Reshaping a nanobody against a Clostridiaceae thioredoxin

A tryptophan just ahead of the two active-site cysteines is the landmark of this site on thioredoxin from Clostridiaceae. Its broad indole ring offers a flat surface to pack against, with acidic residues to one side and loops with accessible backbone to the other.

The target sequence is: MLEVNGLNFDKEVLGEGKLVVADFWASWCNPCKMLMSILSEVSEEMGEKVKFVKINVEDNPQLAQKFNVKNLPTLMVFNEGELKDMMVGFKPKPQVKSFVQKNL

The starting binder is a 119-residue nanobody (VHH): QVQLVESGGGLVQAGGSLRLSCAASGSAVNIPYSGWYRQAPGKQRELVAAIYLAGIKKYADSVKGRFTISRDNAKNTVYLQMNSLKPGDTAVYYCNLARLRGHIIIIYWGQGTQVTVSS

Structure prediction before any mutation:
Amino acid sequence: MLEVNGLNFDKEVLGEGKLVVADFWASWCNPCKMLMSILSEVSEEMGEKVKFVKINVEDNPQLAQKFNVKNLPTLMVFNEGELKDMMVGFKPKPQVKSFVQKNL
Amino acid sequence: QVQLVESGGGLVQAGGSLRLSCAASGSAVNIPYSGWYRQAPGKQRELVAAIYLAGIKKYADSVKGRFTISRDNAKNTVYLQMNSLKPGDTAVYYCNLARLRGHIIIIYWGQGTQVTVSS
């Protein structure tokens, strides 16, 4: 998954034409690591229609503040540069796929 | 619910020292992460130091060898010892901590304490 930070967020997330799923995470967050394994699998299955990116909140506190990220993990869906949907906390793969698919 | 109160900021001459404290109140259990951040006027907030559940510490390159993060679990307090202070260290300093509850991490921030380093 592409690493996004304050330098490339506008280009890679807001400037992307297809649906973007952004995973807000931290290296010390075990539920985040569990979700990343699931997102890797979902990305392989859906990557033609959906761009998956990750945003480390420890390294990017300004992005986390901008989107009011107070819980981890948090998935945010962006479409045409606008925040469309959000999921908080770890969920099993079927629920993650359903969350992404309902936003296509 | 956790509330964080920073203290220990103030005005200090270059080369001096300050010790910041971040006291956590409420139900502050299962804390895998605590960090100190700073924000100078017109700049983005940046990580200064972090301490993890295992006691591993991380520092920004600009403060390595001068700042030390530590934690007193009995007092639910995280400290930042700042030595050899420089005018470039002038900023509002914020602490945060992360609380694990189930499969969710909840992040809490303090209100900030001003540190001013005069030349």

Residues are numbered sequentially along each chain, not by an antibody scheme. Every structure here is a prediction, and every outcome is computed from the modelled interface rather than measured.

At the start, that tryptophan, target Trp28, meets all three binding loops of the nanobody: Tyr33 in CDR1, Tyr52 in CDR2, and Ala98 and Ile105 in CDR3. Binder Lys58 forms salt bridges with target Glu58 and Asp59, while the CDR3 backbone hydrogen-bonds to the backbone of target Lys70 and Leu72. Each design is made from, and compared with, the best one so far, called the incumbent.

The first design, I105V/I107P in CDR3, is predicted to be severely damaging. In the incumbent, Ile105 rests against target Trp28, Cys29 and Leu72, and Ile107 shares a backbone hydrogen bond with target Lys70. The variant cannot be placed reliably on the target. Proline lacks a backbone NH and could disrupt the pairing, though its effect cannot be separated from the valine's.

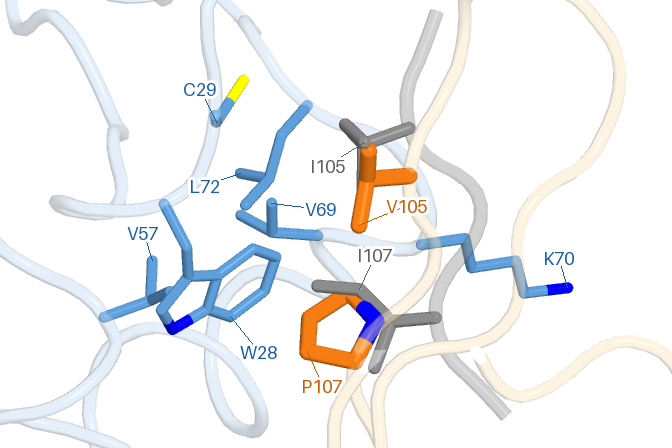
I105V/I107P near target Trp28, Cys29, Lys70 and Leu72, with old side chains in gray, new ones in orange and target residues in blue. These views use one predicted model apiece and draw its polar contacts as dashes; the text goes by what most predictions agree on, which may be fewer bonds.

Y33F/H103R/I105W is disfavored by the calculation. It removes the hydroxyl from a CDR1 ring lying against target Trp28 and Glu58, puts a long cation in CDR3 near target Phe90, and greatly enlarges the side chain beside target Cys29. Crowding is plausible, but the modelled arrangement is too uncertain to show it.

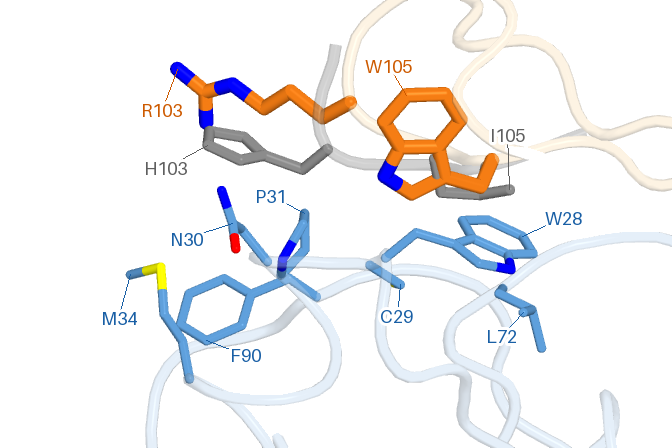
I105W and H103R with target Trp28, Cys29, Pro31, Met34 and Phe90.

A28I, in the binder's CDR1, brings a large predicted gain and becomes the incumbent. Neither the alanine nor the isoleucine holds a steady contact with the target. Nearby, however, binder Pro32 now meets target Trp28 and binder Tyr33 gains a hydrogen bond to target Glu58, while in CDR3 Ile107 loses its packing against target Lys70. The larger, branched side chain may act indirectly, by settling CDR1 into a more suitable shape.

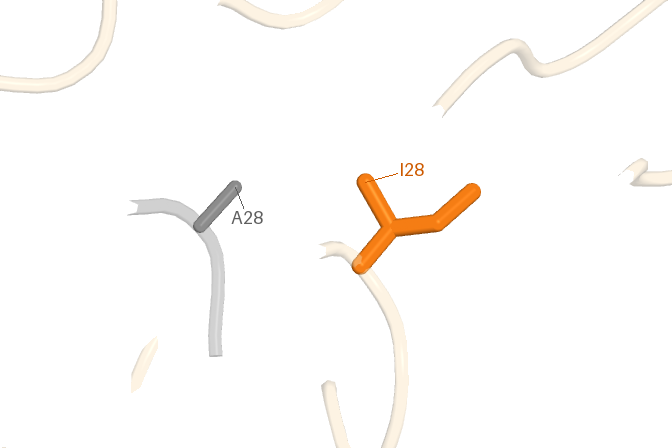
A28I, with the old binder laid onto the new pose and no target residue close enough to draw.

For H103N/I105L in CDR3, the result is a large predicted loss. His103 lies against target Phe90, which the asparagine only grazes. Leu105 keeps the backbone bond to target Leu72 but no longer packs against that residue, and both newly gained CDR1 contacts disappear. Leucine and isoleucine are the same size, so any effect at position 105 probably comes from their different branching.

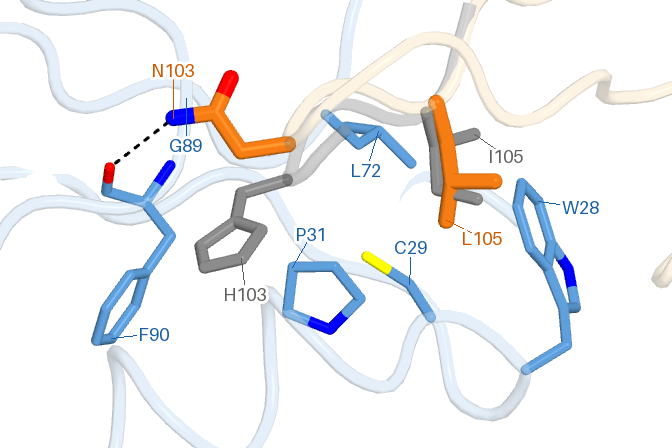
H103N/I105L beside target Trp28, Cys29, Leu72 and Phe90.

Y52I/K58F, in CDR2, is strongly disfavored. Tyr52 touches target Trp28 and hydrogen-bonds to target Glu58, and binder Lys58 pairs with target Asp59. No dependable binding geometry emerges for the variant. A likely difficulty is that two nonpolar side chains offer nothing to carboxylates that previously had polar partners.

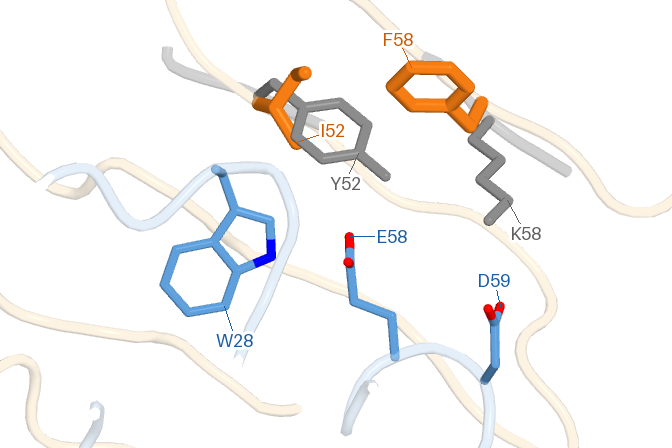
Y52I/K58F with target Trp28, Glu58 and Asp59.

I107L is predicted to be tolerated, with essentially no change. The CDR3 leucine keeps the backbone bond to target Lys70 and the contact with Leu72, and adds packing against target Trp28 and Lys70. Extra contacts do not automatically make a better design, and the incumbent keeps Ile107.

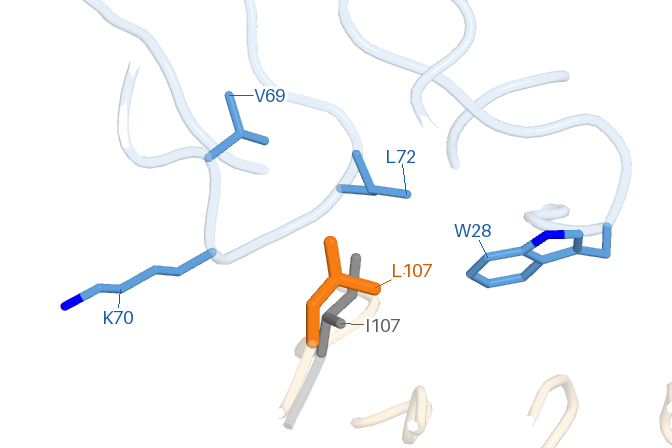
I107L among target Trp28, Val69, Lys70 and Leu72.

The calculation strongly disfavors I105Y/I107W. Both backbone bonds survive, and the rings reach new partners, target Pro31 for Tyr105 and target Val57 for Trp107. Binder Tyr37 and Trp109 also gain contacts. Yet target Glu58 loses its hydrogen bond from binder Tyr33 and its packing with binder Leu47, and binder Leu100 leaves Pro31. The bulky pair seems to fit only by shifting the rest of the interface.

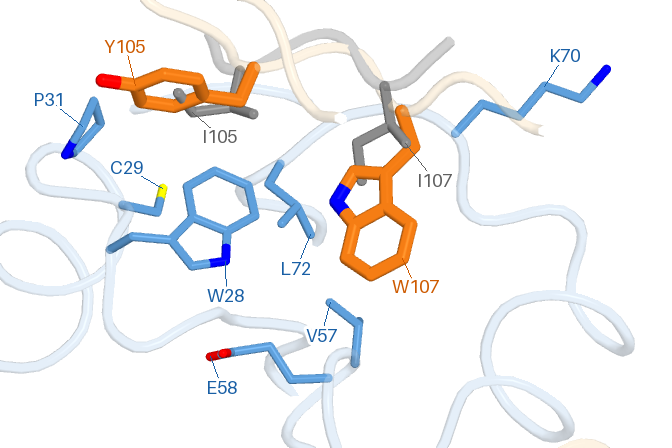
I105Y/I107W with target Trp28, Pro31, Val57, Glu58 and Leu72.

Y52Q/I107T gives a large predicted loss. Gln52 still touches target Trp28 but lacks the tyrosine's hydrogen bond to target Glu58, and binder Tyr33 and Leu47 also let go of that glutamate. Thr107 adds a hydrogen bond to the backbone of target Lys70 while giving up nonpolar contact with target Leu72. The new bond apparently cannot repay these losses.

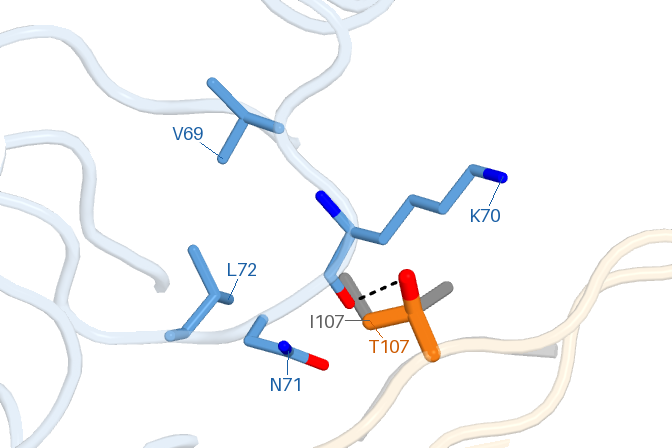
I107T alongside target Val69, Lys70, Asn71 and Leu72.

In CDR1, P32L/Y33L is predicted to be highly damaging. Both original residues lean on target Trp28, and Tyr33 also bonds to target Glu58. Leucines supply neither proline's rigidity nor tyrosine's ring and hydroxyl, which may be why the model finds no convincing placement for this binder.

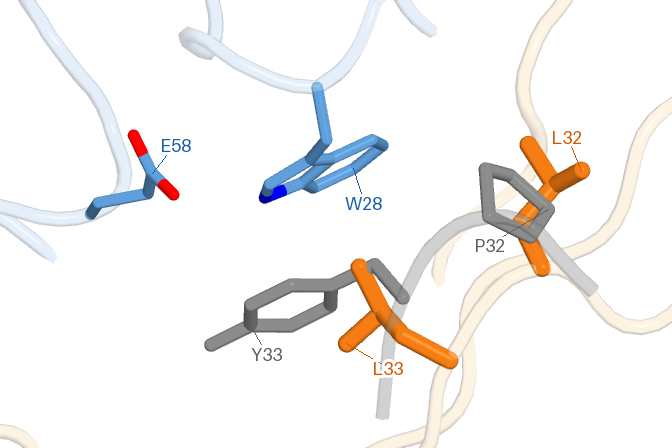
P32L/Y33L with target Trp28 and Glu58.

Y52R/H103N/I105F comes out as a predicted loss. Arg52 stays on target Trp28 without bonding to target Glu58, and Asn103 only brushes target Phe90. Phe105 trades packing on target Leu72 for target Pro31, which binder Leu100 vacates. The contacts of binder Pro32 with Trp28 and of the Tyr33 hydroxyl with Glu58 also go, partly echoing the design with tyrosine at 105.

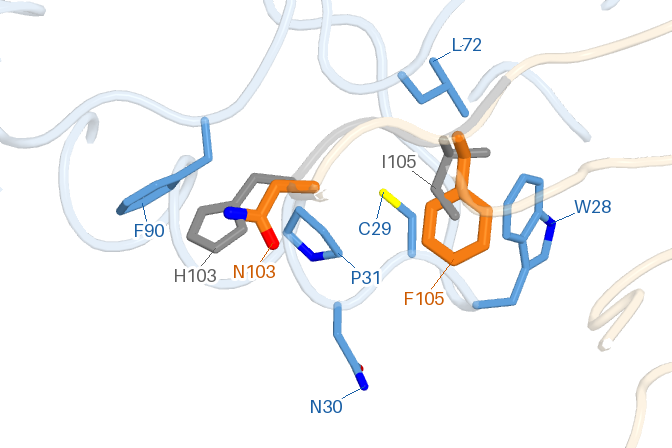
I105F and H103N near target Trp28, Pro31, Leu72 and Phe90.

Y52L/A98V is heavily disfavored. Both positions, one in CDR2 and one in CDR3, border target Trp28 in the incumbent. Valine may be too large for the space that Ala98 fills, and leucine puts a purely nonpolar group near target Glu58. Without a trustworthy model of the complex, both explanations remain conjecture.

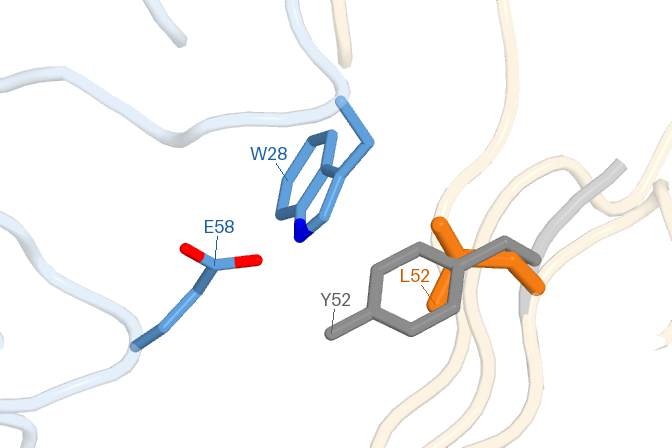
Y52L beside target Trp28 and Glu58.

A large predicted loss also follows P32V/I105L. Pro32 in CDR1 and Ile105 in CDR3 both touch target Trp28, but the variant's position is too uncertain for contacts to explain the result. Leucine at 105 has now appeared in two strongly disfavored designs, though each time with another substitution.

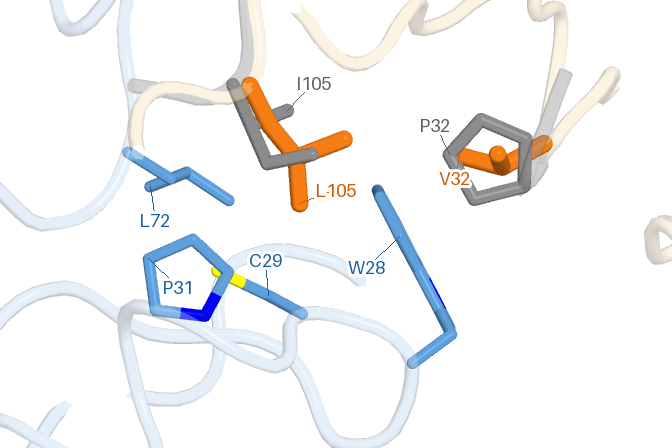
P32V/I105L with target Trp28, Cys29, Pro31 and Leu72.

Y52R/H103N is predicted to be advantageous, and both substitutions join A28I in the incumbent. Arg52 lies against target Trp28, and Asn103 here keeps the contact with target Phe90. The Tyr52 hydrogen bond and the Pro32 contact are lost, but binder Lys58 now bridges to target Glu58 as well as Asp59, and binder Ile107 regains its packing on target Lys70. Arginine plausibly suits an aromatic ring bordered by acids.

This design differs from the disfavored Y52R/H103N/I105F only at position 105, so that comparison isolates phenylalanine as the damaging substitution. One poor choice can hide a useful pair.

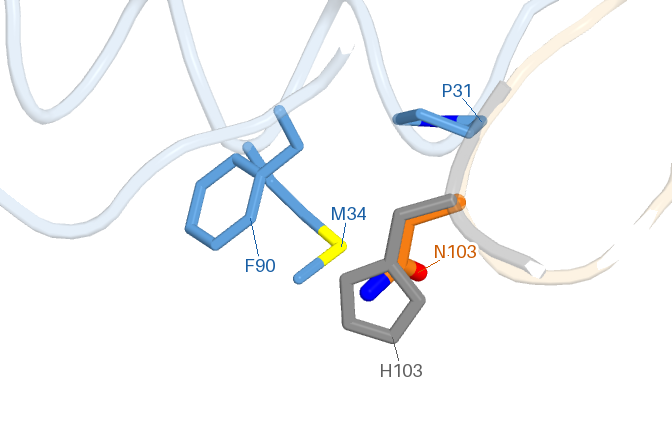
H103N with target Pro31, Met34 and Phe90.

I104V/I105V/I106N, along CDR3, is disfavored. Val104 retains the contacts with target Asn71 and Gly89. Val105 keeps its backbone bond to target Leu72 but stops packing on it, and Asn106 gains a hydrogen bond to Asn71, which Ile106 hardly reached. Trimming three neighboring isoleucines may cost more nonpolar surface than one polar bond restores.

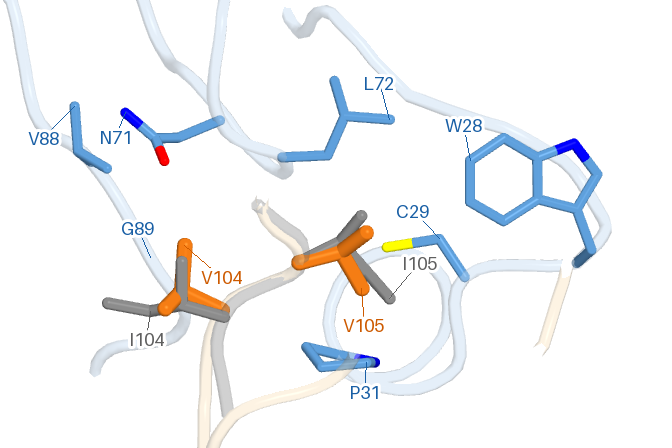
I104V and I105V near target Trp28, Cys29, Asn71, Leu72 and Gly89.

R52Y/I106Y is predicted to be very damaging. The restored Tyr52 recovers its hydrogen bond to target Glu58, binder Pro32 returns to target Trp28, and Tyr106 settles against target Asn71. Against this, binder Lys58 loses its salt bridge to Glu58. That bridge may matter, but the contacts alone do not account for so large a loss.

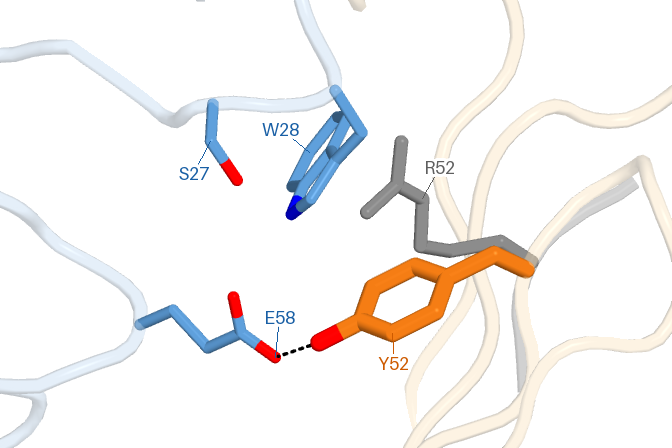
R52Y with target Ser27, Trp28 and Glu58.

The calculation disfavors R52A/K58R/I105Y. Binder Arg58 preserves both salt bridges, but Ala52 is too short to reach target Trp28, and Tyr105 packs on target Pro31 in place of Leu72. Although CDR3 gains contacts with target Val88 and Phe90, binder Leu100 leaves Pro31, and target Glu58 loses the Tyr33 hydrogen bond and the Leu47 contact. The same losses accompanied Tyr105 before, which suggests that the ring displaces its neighbors.

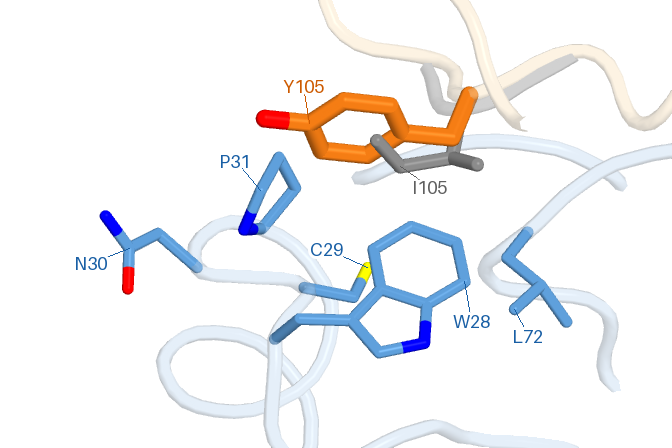
I105Y among target Trp28, Cys29, Asn30, Pro31 and Leu72.

P32V/I105V/I107L is favored by the calculation and becomes the incumbent. Val32 in CDR1 only skims target Trp28, where the proline had no steady contact. Val105 gives up packing on target Trp28 and Leu72 and sits against target Cys29 and Pro31, while Leu107 reaches Trp28 and still covers Leu72. Both backbone bonds remain.

The two CDR3 residues may complement each other, with leucine covering surface that the smaller valine leaves. No single substitution can take the credit: I107L alone was neutral in an earlier incumbent, and both valines previously appeared in disfavored combinations.

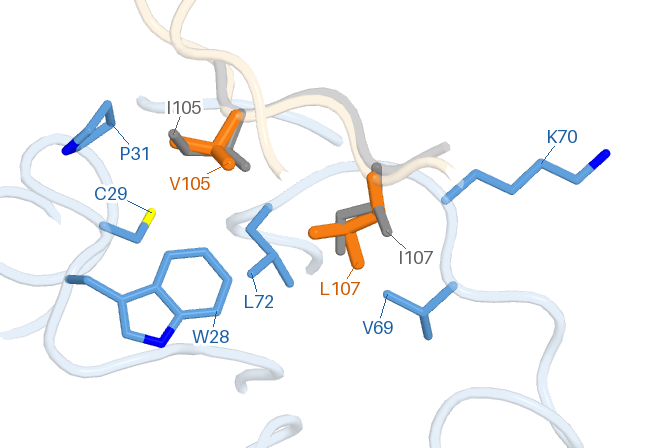
I105V and I107L with target Trp28, Cys29, Pro31, Lys70 and Leu72.

Y33L/R52K/I106W produces a large predicted loss. Leu33 still touches target Trp28 but abandons target Glu58. Lys52 barely reaches Trp28 and lacks the hydrogen bond that Arg52 makes to target Ser27 in the incumbent, while Trp106 stays as peripheral as the isoleucine. Binder Leu47 also leaves Glu58, and binder Lys58 loses both salt bridges. New Trp28 contacts from binder Val32 and Val105 seem a poor exchange for the acidic patch.

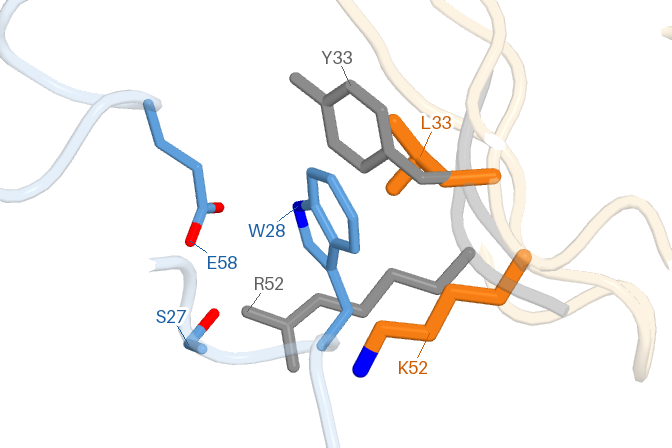
Y33L and R52K near target Ser27, Trp28 and Glu58.

The best design overall carries A28I/P32V/Y52R/H103N/I105V/I107L. It represents a large predicted gain over the starting nanobody, and its interface is modelled with confidence.

Its sequence is: QVQLVESGGGLVQAGGSLRLSCAASGSIVNIVYSGWYRQAPGKQRELVAAIRLAGIKKYADSVKGRFTISRDNAKNTVYLQMNSLKPGDTAVYYCNLARLRGNIVILYWGQGTQVTVSS

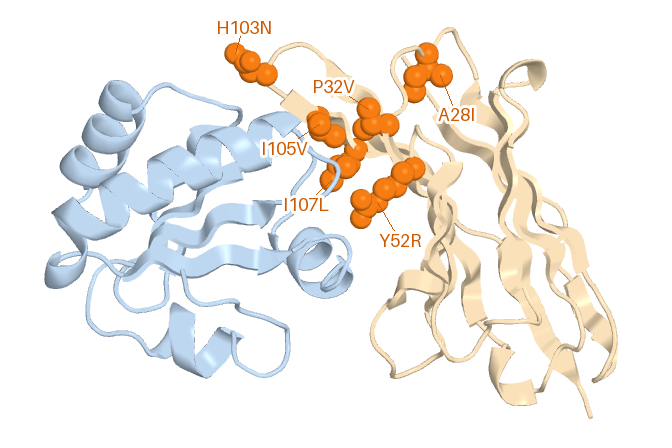
The whole final complex, with the target in pale blue, the binder in pale orange and the side chains that differ from the start as orange spheres.

Against this target, the predictions favor a binder that surrounds Trp28 while keeping polar partners on the neighboring Glu58 and Asp59. Binder Tyr33 serves both needs through its ring and hydroxyl. Binder Arg52 lies on the tryptophan and bonds to target Ser27, a small Ala98 fits beside the ring, and a positive side chain at binder position 58 pairs with both acids. Framework residues support this arrangement, with Leu47 on target Glu58, and Tyr37, Gln44 and Arg45 around target Pro61 and Gln62.

In CDR3, the predictions favor backbone hydrogen bonds from positions 103, 105 and 107 to target Phe90, Leu72 and Lys70, respectively. Modest aliphatic side chains fill in around them: Leu100 on target Pro31, Ile104 on target Asn71, Val88 and Gly89, and at 105 and 107 either two isoleucines or, as in the best design, valine with leucine. Away from the contact surface, isoleucine is favored over alanine at binder position 28, probably for its effect on CDR1.

The calculation disfavors designs with an aromatic residue or leucine at binder position 105, with proline, threonine or tryptophan at 107, with replacements for Tyr33 or Ile106, or with aliphatic residues at 52. Most of these were tested only in combination, so they are cautions rather than separate rules. Above all, the predictions advise against adding bulk or contacts at the expense of the polar bonds to the target's acidic patch.